# Changes to a minibinder against RNA polymerase factor sigma C

The target is RNA polymerase factor sigma C from Bacillales.

Target sequence: MDNSEKDSLLETMMITYGDQLTRLAYSYVRDKEIAKDLVQDVFIKSYINWEKFRHESSVKTWLYRITINTAKDYLKSWSYRKLKVSELYQFNTKSNASSEDEALHNWEKNNVKHTVFDLSTKYREVIFLYYYEEFTIKEISELMNIPMSTVKTRLGRGKSKLKEKLERAEIVG

Starting binder sequence: MPSFDEVRATYERYRAEVENPSPLQRRLAEQADEIAAKIGEGLTDDERIDFAILRILFIISVEFARQ

Computed backbone of the complex, before any changes:
């Protein structure tokens, strides 16, 4: 494939998959601008490694794998560790809710999304892939190169951990 | 933990605030509504957790679009 054909293919992949890969990366890193930067890296990696792609999987599956691996590498990096520490020490003071209904509404808006994002990566990723991206257990198994039984166990444990977090949540006025 | 009725009401108010939901947001809401329609039959623990997950992912989808 000459460079002109390769550049045209890259442009097509970016237009076709850019938004959904950014959403996928966001499920890992929780920051849209970081997710955009990671997806730029994904397209660079795909361009460099295009000749290694043997069509043993779809282009979508291949790009999802690169995105997952790139996001996981970011989560292990010093830059992520510095950002996470900063977030942990920057608490917004809880609002003093004027009623029980306001407290419940604020709890849902401000805290419920943290229940999923506070899961460890191995549980969070299977929940997002299964419910958000609608991958089957078999497709998740193939995508992540783990046994279907492991996918099922992680999905079940992820749901159990979410249940615990939701049951432990307190209504704070 | 809030009752299922309280969680459902809060989610329905939040959902009503979303104008022109995306196809993803509509699908998540429809799946949650199918579970909630079983109120007269009683929900299993699994169904309650599925509903919670779908509403959380709906909220996350809306927050993602706003950034």
């Amino acid at each position: 494939m000459d460079n002109s054909e390769k550049d045209s293919l890259l442009e097509t992949m970016m237009i076709t998959y850019g938004d959904q890969l950014t959403r996928l990366a966001y499920s890992y890193v929780r920051d849209k601008e970081i997710a955009k930067d990671l997806v730029q890296d994904v397209f660079i990696k795909s361009y460099i490694n295009w000749e290694k792609f043997r069509h043993e999987s779809s282009v979508k599956t291949w790009l999802y794998r690169i995105t997952i691996n790139t996001a996981k590498d970011y989560l292990k990096s010093w830059s992520y560790r510095k950002l996470k520490v900063s977030e942990l020490y920057q608490f917004n003071t809880k609002s003093n809710a004027s009623s029980e209904d306001e407290a419940l509404h604020n709890w849902e808006k401000n805290n419920v999304k943290h229940t999923v994002f506070d899961l460890s990566t191995k549980y969070r990723e299977v929940i997002f892939l299964y419910y958000y991206e609608e991958f089957t257990i078999k497709e998740i198994s193939e995508l992540m190169n783990i046994p279907m039984s492991t996918v099922k166990t992680r999905l079940g444990r992820g749901k159990s951990k979410l249940k615990e977090k939701l049951e432990r949540a307190e209504i704070v006025g | 933990m809030p009752s299922f009725d309280e969680v459902r009401a809060t989610y329905e108010r939040y959902r009503a605030e979303v104008e022109n939901p995306s196809p993803l947001q509509r699908r998540l809401a429809e799946q949650a509504d199918e579970i909630a329609a079983k109120i007269g039959e009683g929900l299993t623990d699994d169904e309650r957790i599925d509903f919670a997950i779908l509403r959380i992912l709906f909220i996350i989808s809306v927050e993602f679009a706003r950034q």

All structures and binding effects described here are computed, and none is measured.

## Variant 1: V7K, R27W, Q31E, E63Y

Computed binding goes far down with V7K, R27W, Q31E and E63Y, so the starting design remains the reference. In that design, binder R27 on helix 2 hydrogen-bonds to the backbone of target Y131 and Y132 and forms a salt bridge with E134. Binder E63 pairs with target K113, while V7 and Q31 make little or no contact. Aromatic replacements cannot keep either charge pair, a possible cause, but the variant cannot be placed reliably and no change is isolated.

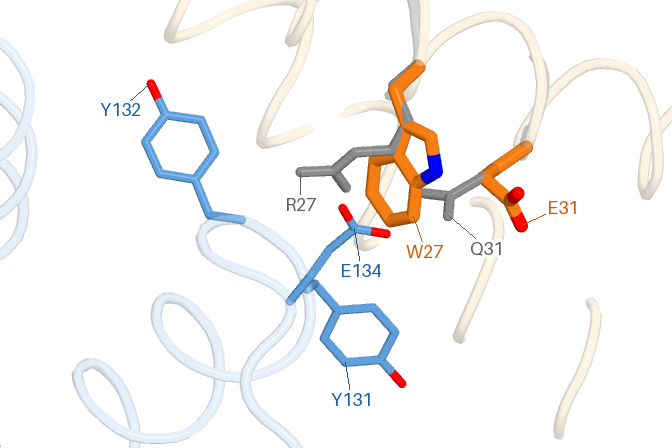
R27W and Q31E are overlaid on the reference pose, with old side chains gray, new ones orange, and target Y131, Y132 and E134 blue. Each close-up shows one of several predicted models, with close polar atoms joined by dashes; the text follows the consensus of the predictions, so the two can differ.

## Variant 2: F64K

F64K is predicted to be strongly deleterious and is dropped. Near the end of binder helix 3, F64 rests against target T22, R23, Y26 and K32. The variant has no dependable pose, but lysine plausibly both removes a broad packing surface and brings positive charge close to target R23 and K32.

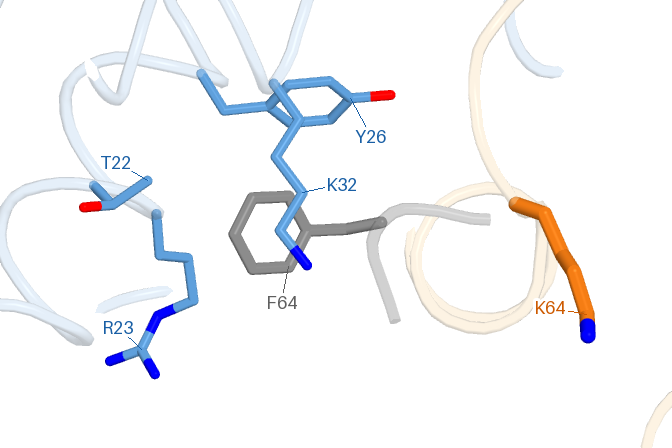
F64K is overlaid on the reference pose beside target T22, R23, Y26 and K32.

## Variant 3: E63Y

On its own, E63Y sends computed binding sharply down, and the reference stands. The helix 3 glutamate forms a salt bridge with target K113, whereas the tyrosine variant finds no convincing placement. Either the lost charge or the added ring could be responsible. This change could account for variant 1, though that does not clear the other three.

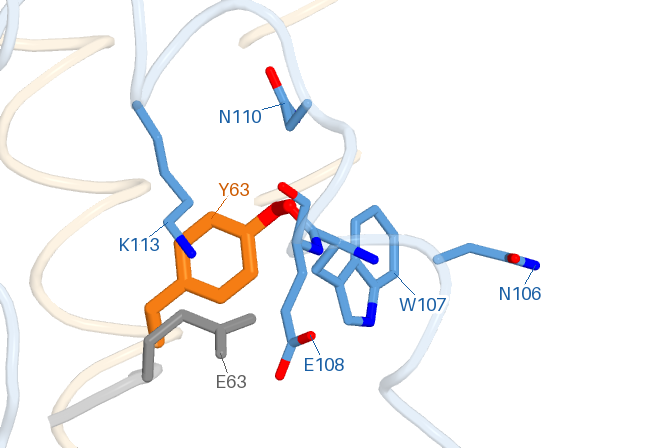
E63Y is shown with target N106, W107, E108, N110 and K113.

## Variant 4: M1F, E17K, D50F, E63W

Together, M1F, E17K, D50F and E63W are predicted to be highly deleterious, and none is kept. In the reference, binder M1 touches target E167, and binder E17 grazes target H105. On helix 3, D50 hydrogen-bonds to target Y131 and pairs with K159, neither of which phenylalanine can do. Position 63 also turns aromatic again. With no trustworthy pose, these causes cannot be separated.

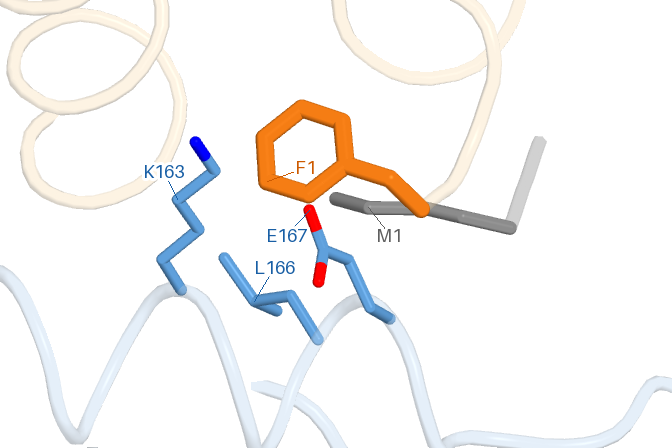
M1F is overlaid on the reference pose near target K163, L166 and E167.

## Variant 5: R27V, A65T

With R27V and A65T, computed binding goes down steeply, and both are discarded. Valine cannot reproduce the arginine's bonds to target E134 and the Y131 and Y132 backbone. Binder A65 only brushes target K32, so R27V is the likelier cause, although it is not isolated and the variant's placement is uncertain.

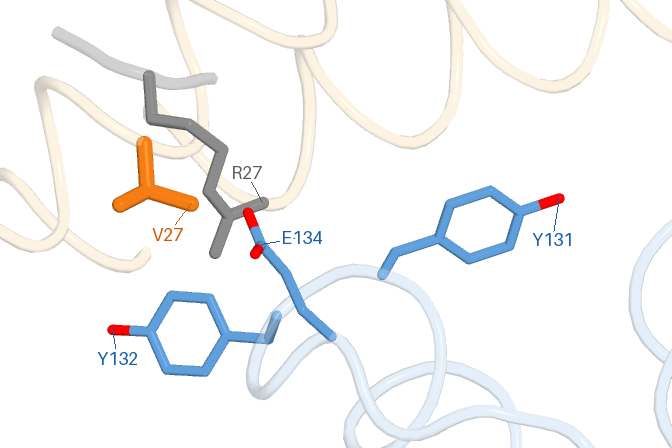
R27V appears with target Y131, Y132 and E134.

## Variant 6: D45V, I59V

The pair D45V and I59V is predicted to be deleterious and is not kept. On helix 3, V45 still touches target K163 but lacks the aspartate's salt bridge, and V59 gives up a marginal contact with target V112. The binder shifts, gaining contacts near its N-terminus while R27 loses its hydrogen bond to target Y131. The new packing apparently does not make up for these losses.

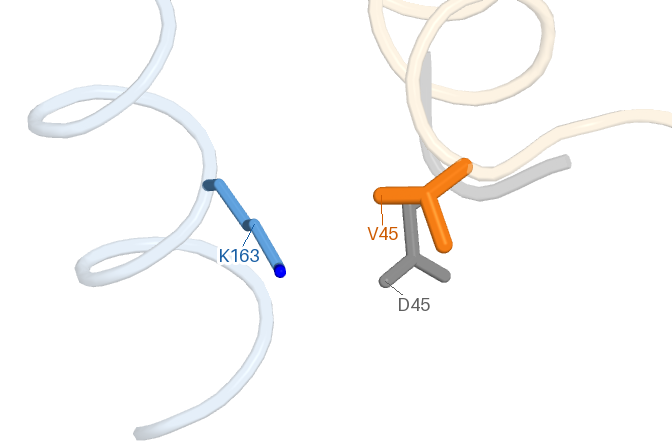
D45V is shown beside target K163.

## Variant 7: D45Q

Computed binding goes down with D45Q, leaving the reference unchanged. Like valine, glutamine lies against target K163 without a charge to pair with it, which suggests that polarity alone is insufficient here. The distant salt bridge from binder E63 to target K113 also disappears and may contribute.

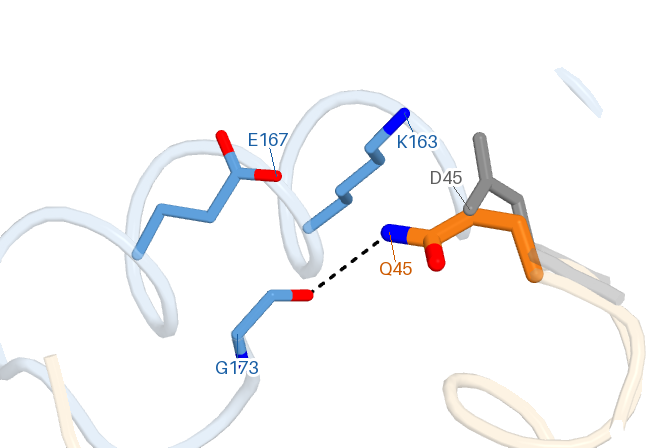
D45Q is shown with target K163, E167 and G173.

## Variant 8: T10R, E30R

T10R with E30R is predicted to be beneficial, and this variant becomes the reference. Binder T10 on helix 1 touches target E108, but R10 holds no stable contact. Position 30 on helix 2 has none before or after. The contacts do not explain the gain.

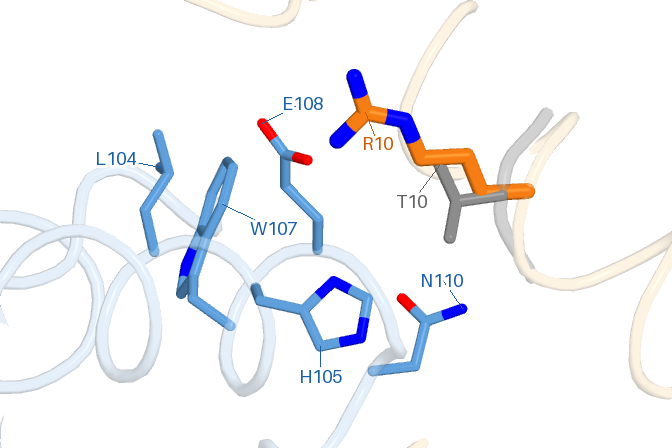
T10R appears near target L104, H105, W107, E108 and N110.

## Variant 9: S61D

Computed binding goes up with S61D, which is carried into the new reference. The helix 3 serine simply rests against target Y132. Aspartate keeps that contact and adds a hydrogen bond to Y132 and a salt bridge with target R23. A short acidic side chain seems well matched to these two partners, enough to outweigh the lost hydrogen bond from binder Q67 to the backbone of target K32.

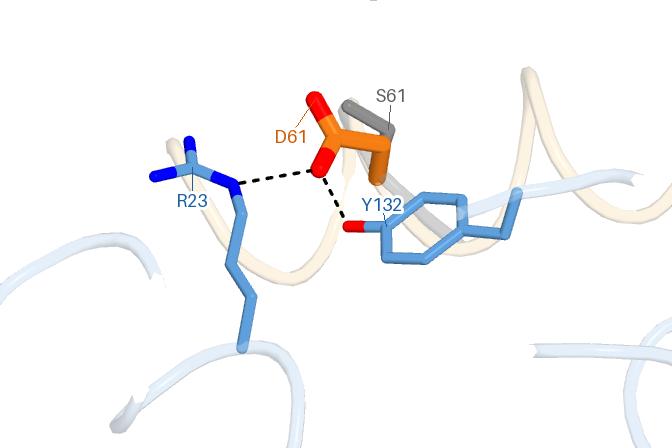
S61D is shown with target R23 and Y132.

## Variant 10: L28D, R55V, I59S, D61Y

The combination of L28D, R55V, I59S and D61Y is predicted to be severely deleterious, and the reference holds. Binder Y61 lies against target R23, F128 and Y132 but lacks the aspartate's polar bonds. On helix 2, D28 loses the leucine's contact with target Y132. Binder positions 55 and 59 start with only glancing contacts to target V112.

The pose moves, separating binder L24 from target Y132 and breaking the hydrogen bonds from binder R27 to the target backbone. Disruption around target Y132 is a reasonable explanation, though no single change can be blamed.

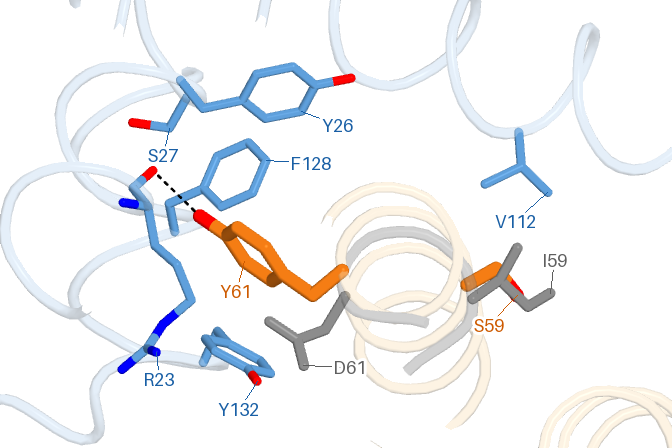
D61Y and I59S appear with target R23, Y26, S27, V112, F128 and Y132.

## Variant 11: R8E, L24A, I39A, G40P

With R8E, L24A, I39A and G40P, computed binding goes up, and all four enter the reference. Only position 24 on helix 2 touches the target, meeting Y132 as either leucine or alanine. The binder repositions so that its P2 meets target N111, V112 and T115. Meanwhile, binder R27 loses its bond to target Y131, and binder E63 leaves target K113. The benefit may come indirectly from this new placement and cannot be assigned to one change.

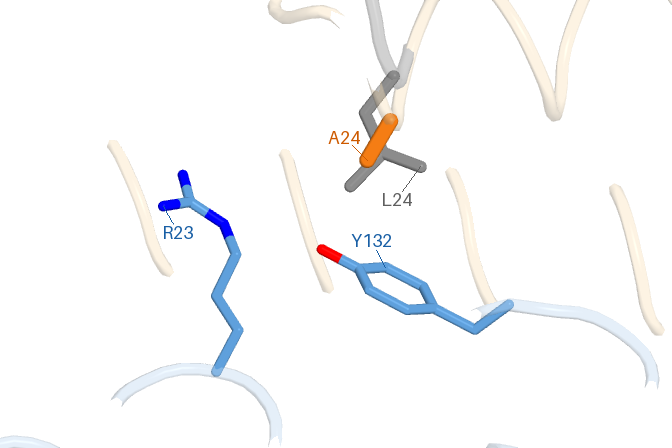
L24A is shown beside target R23 and Y132.

## Variant 12: R10I, R48E

R10I plus R48E is predicted to be neutral, so the reference stays. Binder R10, which now touches target V112, gives way to an isoleucine against target E108. Reversing the charge at 48 on helix 3 removes a salt bridge with target E170. New contacts may compensate, including a backbone hydrogen bond from binder F4 to target E170 and a salt bridge from binder E63 to target K109.

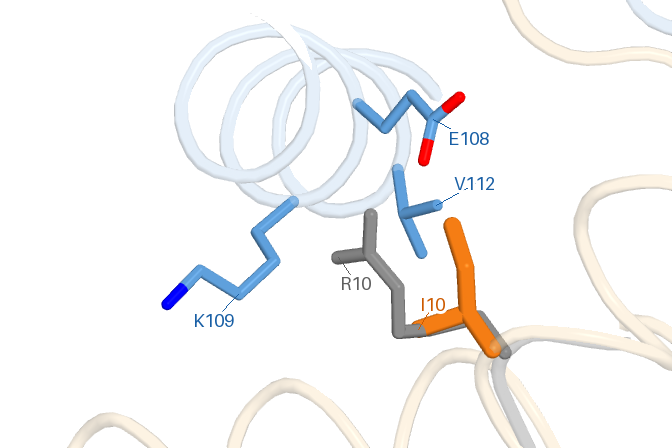
R10I appears with target E108, K109 and V112.

## Variant 13: I35L, F64Y

Computed binding holds about level with I35L and F64Y, and neither is adopted. Binder position 35 stays off the interface. Y64 loses target T22 but keeps R23, Y26 and K32, including the backbone hydrogen bond to K32. Set against F64K, this suggests that the site values an aromatic ring and tolerates an added hydroxyl.

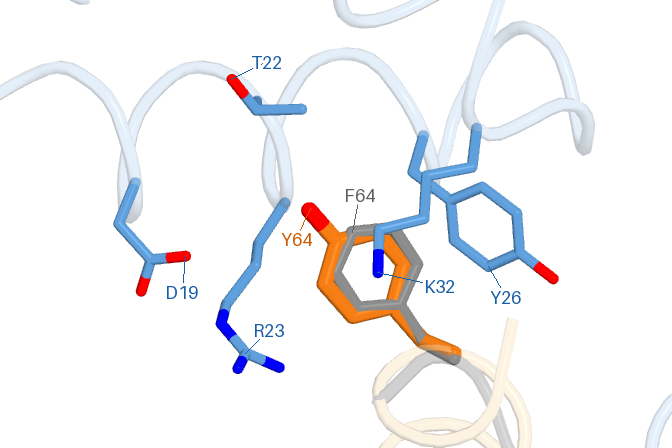
F64Y is shown among target D19, T22, R23, Y26 and K32.

## Variant 14: S3W, L28I

The predicted effect of S3W and L28I is neutral, and the reference is retained. In the binder's N-terminal loop, W3 meets target L166 and E167, whereas serine meets A169 and E170. Binder I28 preserves the contact with target Y132. Elsewhere, binder I60 gains target V116 while binder P2 loses its contacts, so the variant seems to trade one set of interactions for another.

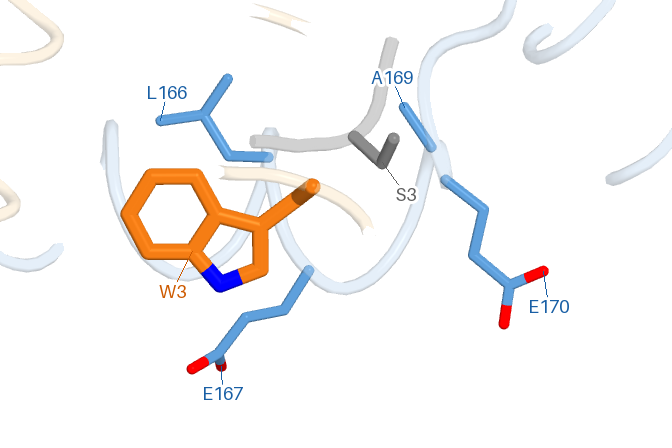
S3W appears beside target L166, E167, A169 and E170.

## Variant 15: M1H

M1H leaves computed binding essentially unchanged and is not carried forward. Both residues lie against target K165, and H1 adds a backbone-to-backbone hydrogen bond with target K109. Target T115 exchanges binder P2 for I56. A bond at a potentially mobile chain end may be worth little.

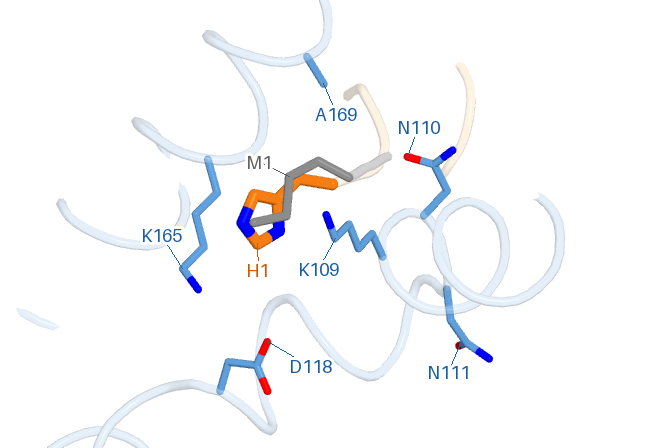
M1H is shown with target residues including K109, N110, N111 and K165.

## Variant 16: I53V, F64Q

Computed binding goes down with I53V and F64Q, so both are set aside. On helix 3, the shorter V53 keeps target Y131 but no longer reaches L162. Q64 retains target Y26 and its backbone bond to K32, but loses the ring's packing against T22, R23 and K32. Thinner packing at either site could explain the decline, despite new contacts from binder F4 to target K163 and binder R48 to target E167.

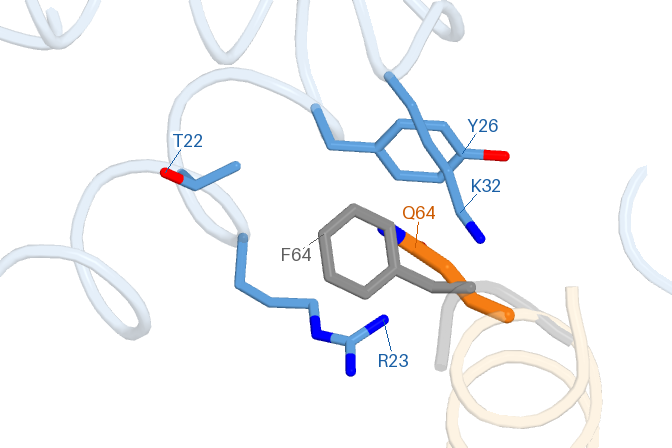
F64Q appears with target T22, R23, Y26 and K32.

## Variant 17: F4L, I60W

F4L and I60W are together predicted to be neutral, and the reference does not change. On helix 1, L4 keeps target L166 and E170 and adds a backbone hydrogen bond to E170. On helix 3, W60 keeps target F117 and F128, leaves K113, and reaches R23, Y26 and Y132. The binder's N-terminal contacts also rearrange. There appears to be room for a larger hydrophobic group at 60, with no net gain in this pairing.

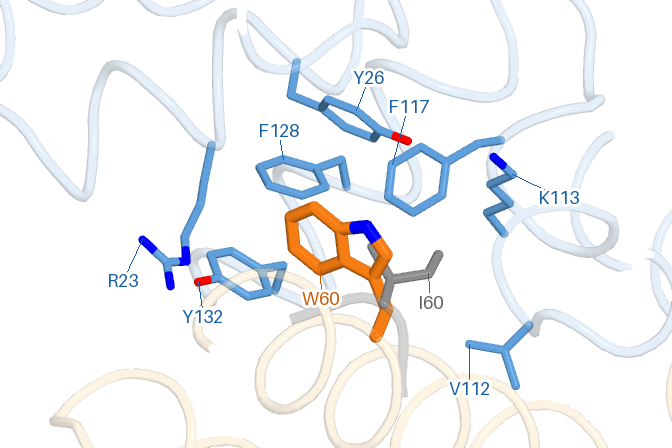
I60W is shown among target R23, Y26, V112, K113, F117, F128 and Y132.

## Variant 18: I49L

With I49L, computed binding stays about the same, and isoleucine is retained. Leucine at this helix 3 position keeps target K159 and K163 but loses L162, while binder I53 gains target K159. The salt bridge from binder D45 to target K163 also goes, suggesting that it is not indispensable in this setting.

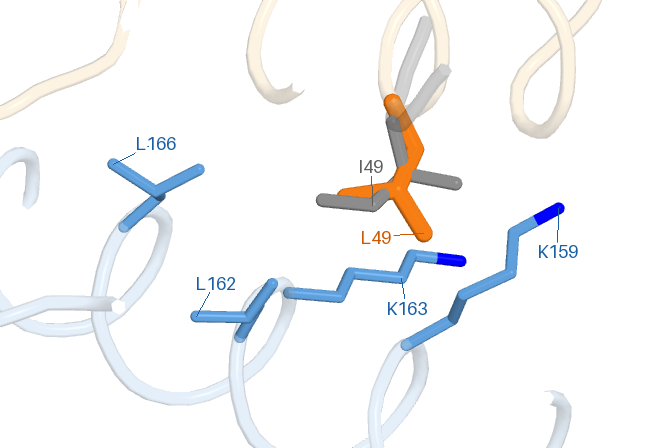
I49L appears beside target K159, L162, K163 and L166.

## The resulting design

The best design is variant 11, which carries R8E, T10R, L24A, E30R, I39A, G40P and S61D. Its computed binding is far above that of the start, and its interface is predicted with confidence.

Final binder sequence: MPSFDEVEARYERYRAEVENPSPAQRRLARQADEIAAKAPEGLTDDERIDFAILRILFIIDVEFARQ

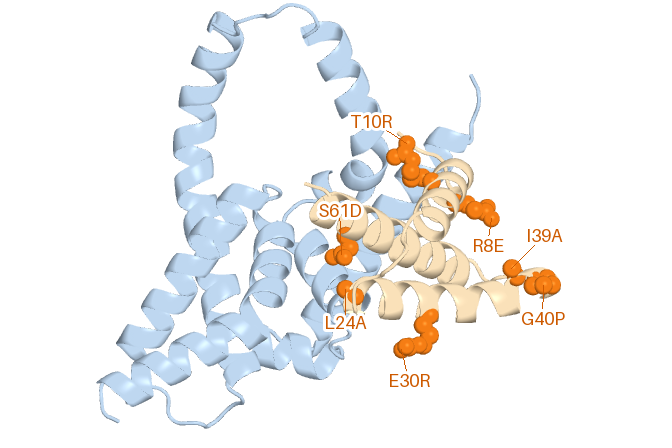
The whole final complex shows the target in pale blue and the binder in pale orange, with side chains that differ from the start as orange spheres.

## What this target wants from a binder

The predictions favor a hydrophobic face along binder helix 3. I49 and I53 cover target L162 and nearby residues, I56 meets V112 and V116, and L57 and I60 share the aromatic surface of F117, F128, Y131 and Y132. Binder position 64 is best served by phenylalanine or tyrosine against target R23, Y26 and K32. Leucine at 49 and tryptophan at 60 appear tolerated, without evident benefit.

Around this face, the predictions favor matched charges. The clearest case is aspartate at binder 61, which engages target R23 and Y132 and is the only gain traced to a single change. The favored design also keeps binder D45 opposite target K163, D50 opposite K159 and Y131, and R27 opposite E134 and the Y132 backbone. Nonpolar binder residues at 24 and 28 flank target Y132. The binder's first four residues add contacts but accept varied side chains.

The predictions argue against lysine at binder 64, uncharged replacements at 45, and tyrosine at 63, even though E63 has no steady contact in the final design. Replacing R27 or D50, shortening I53, and introducing D28, Y61 or Q64 also look unfavorable, but that evidence comes only from combined changes.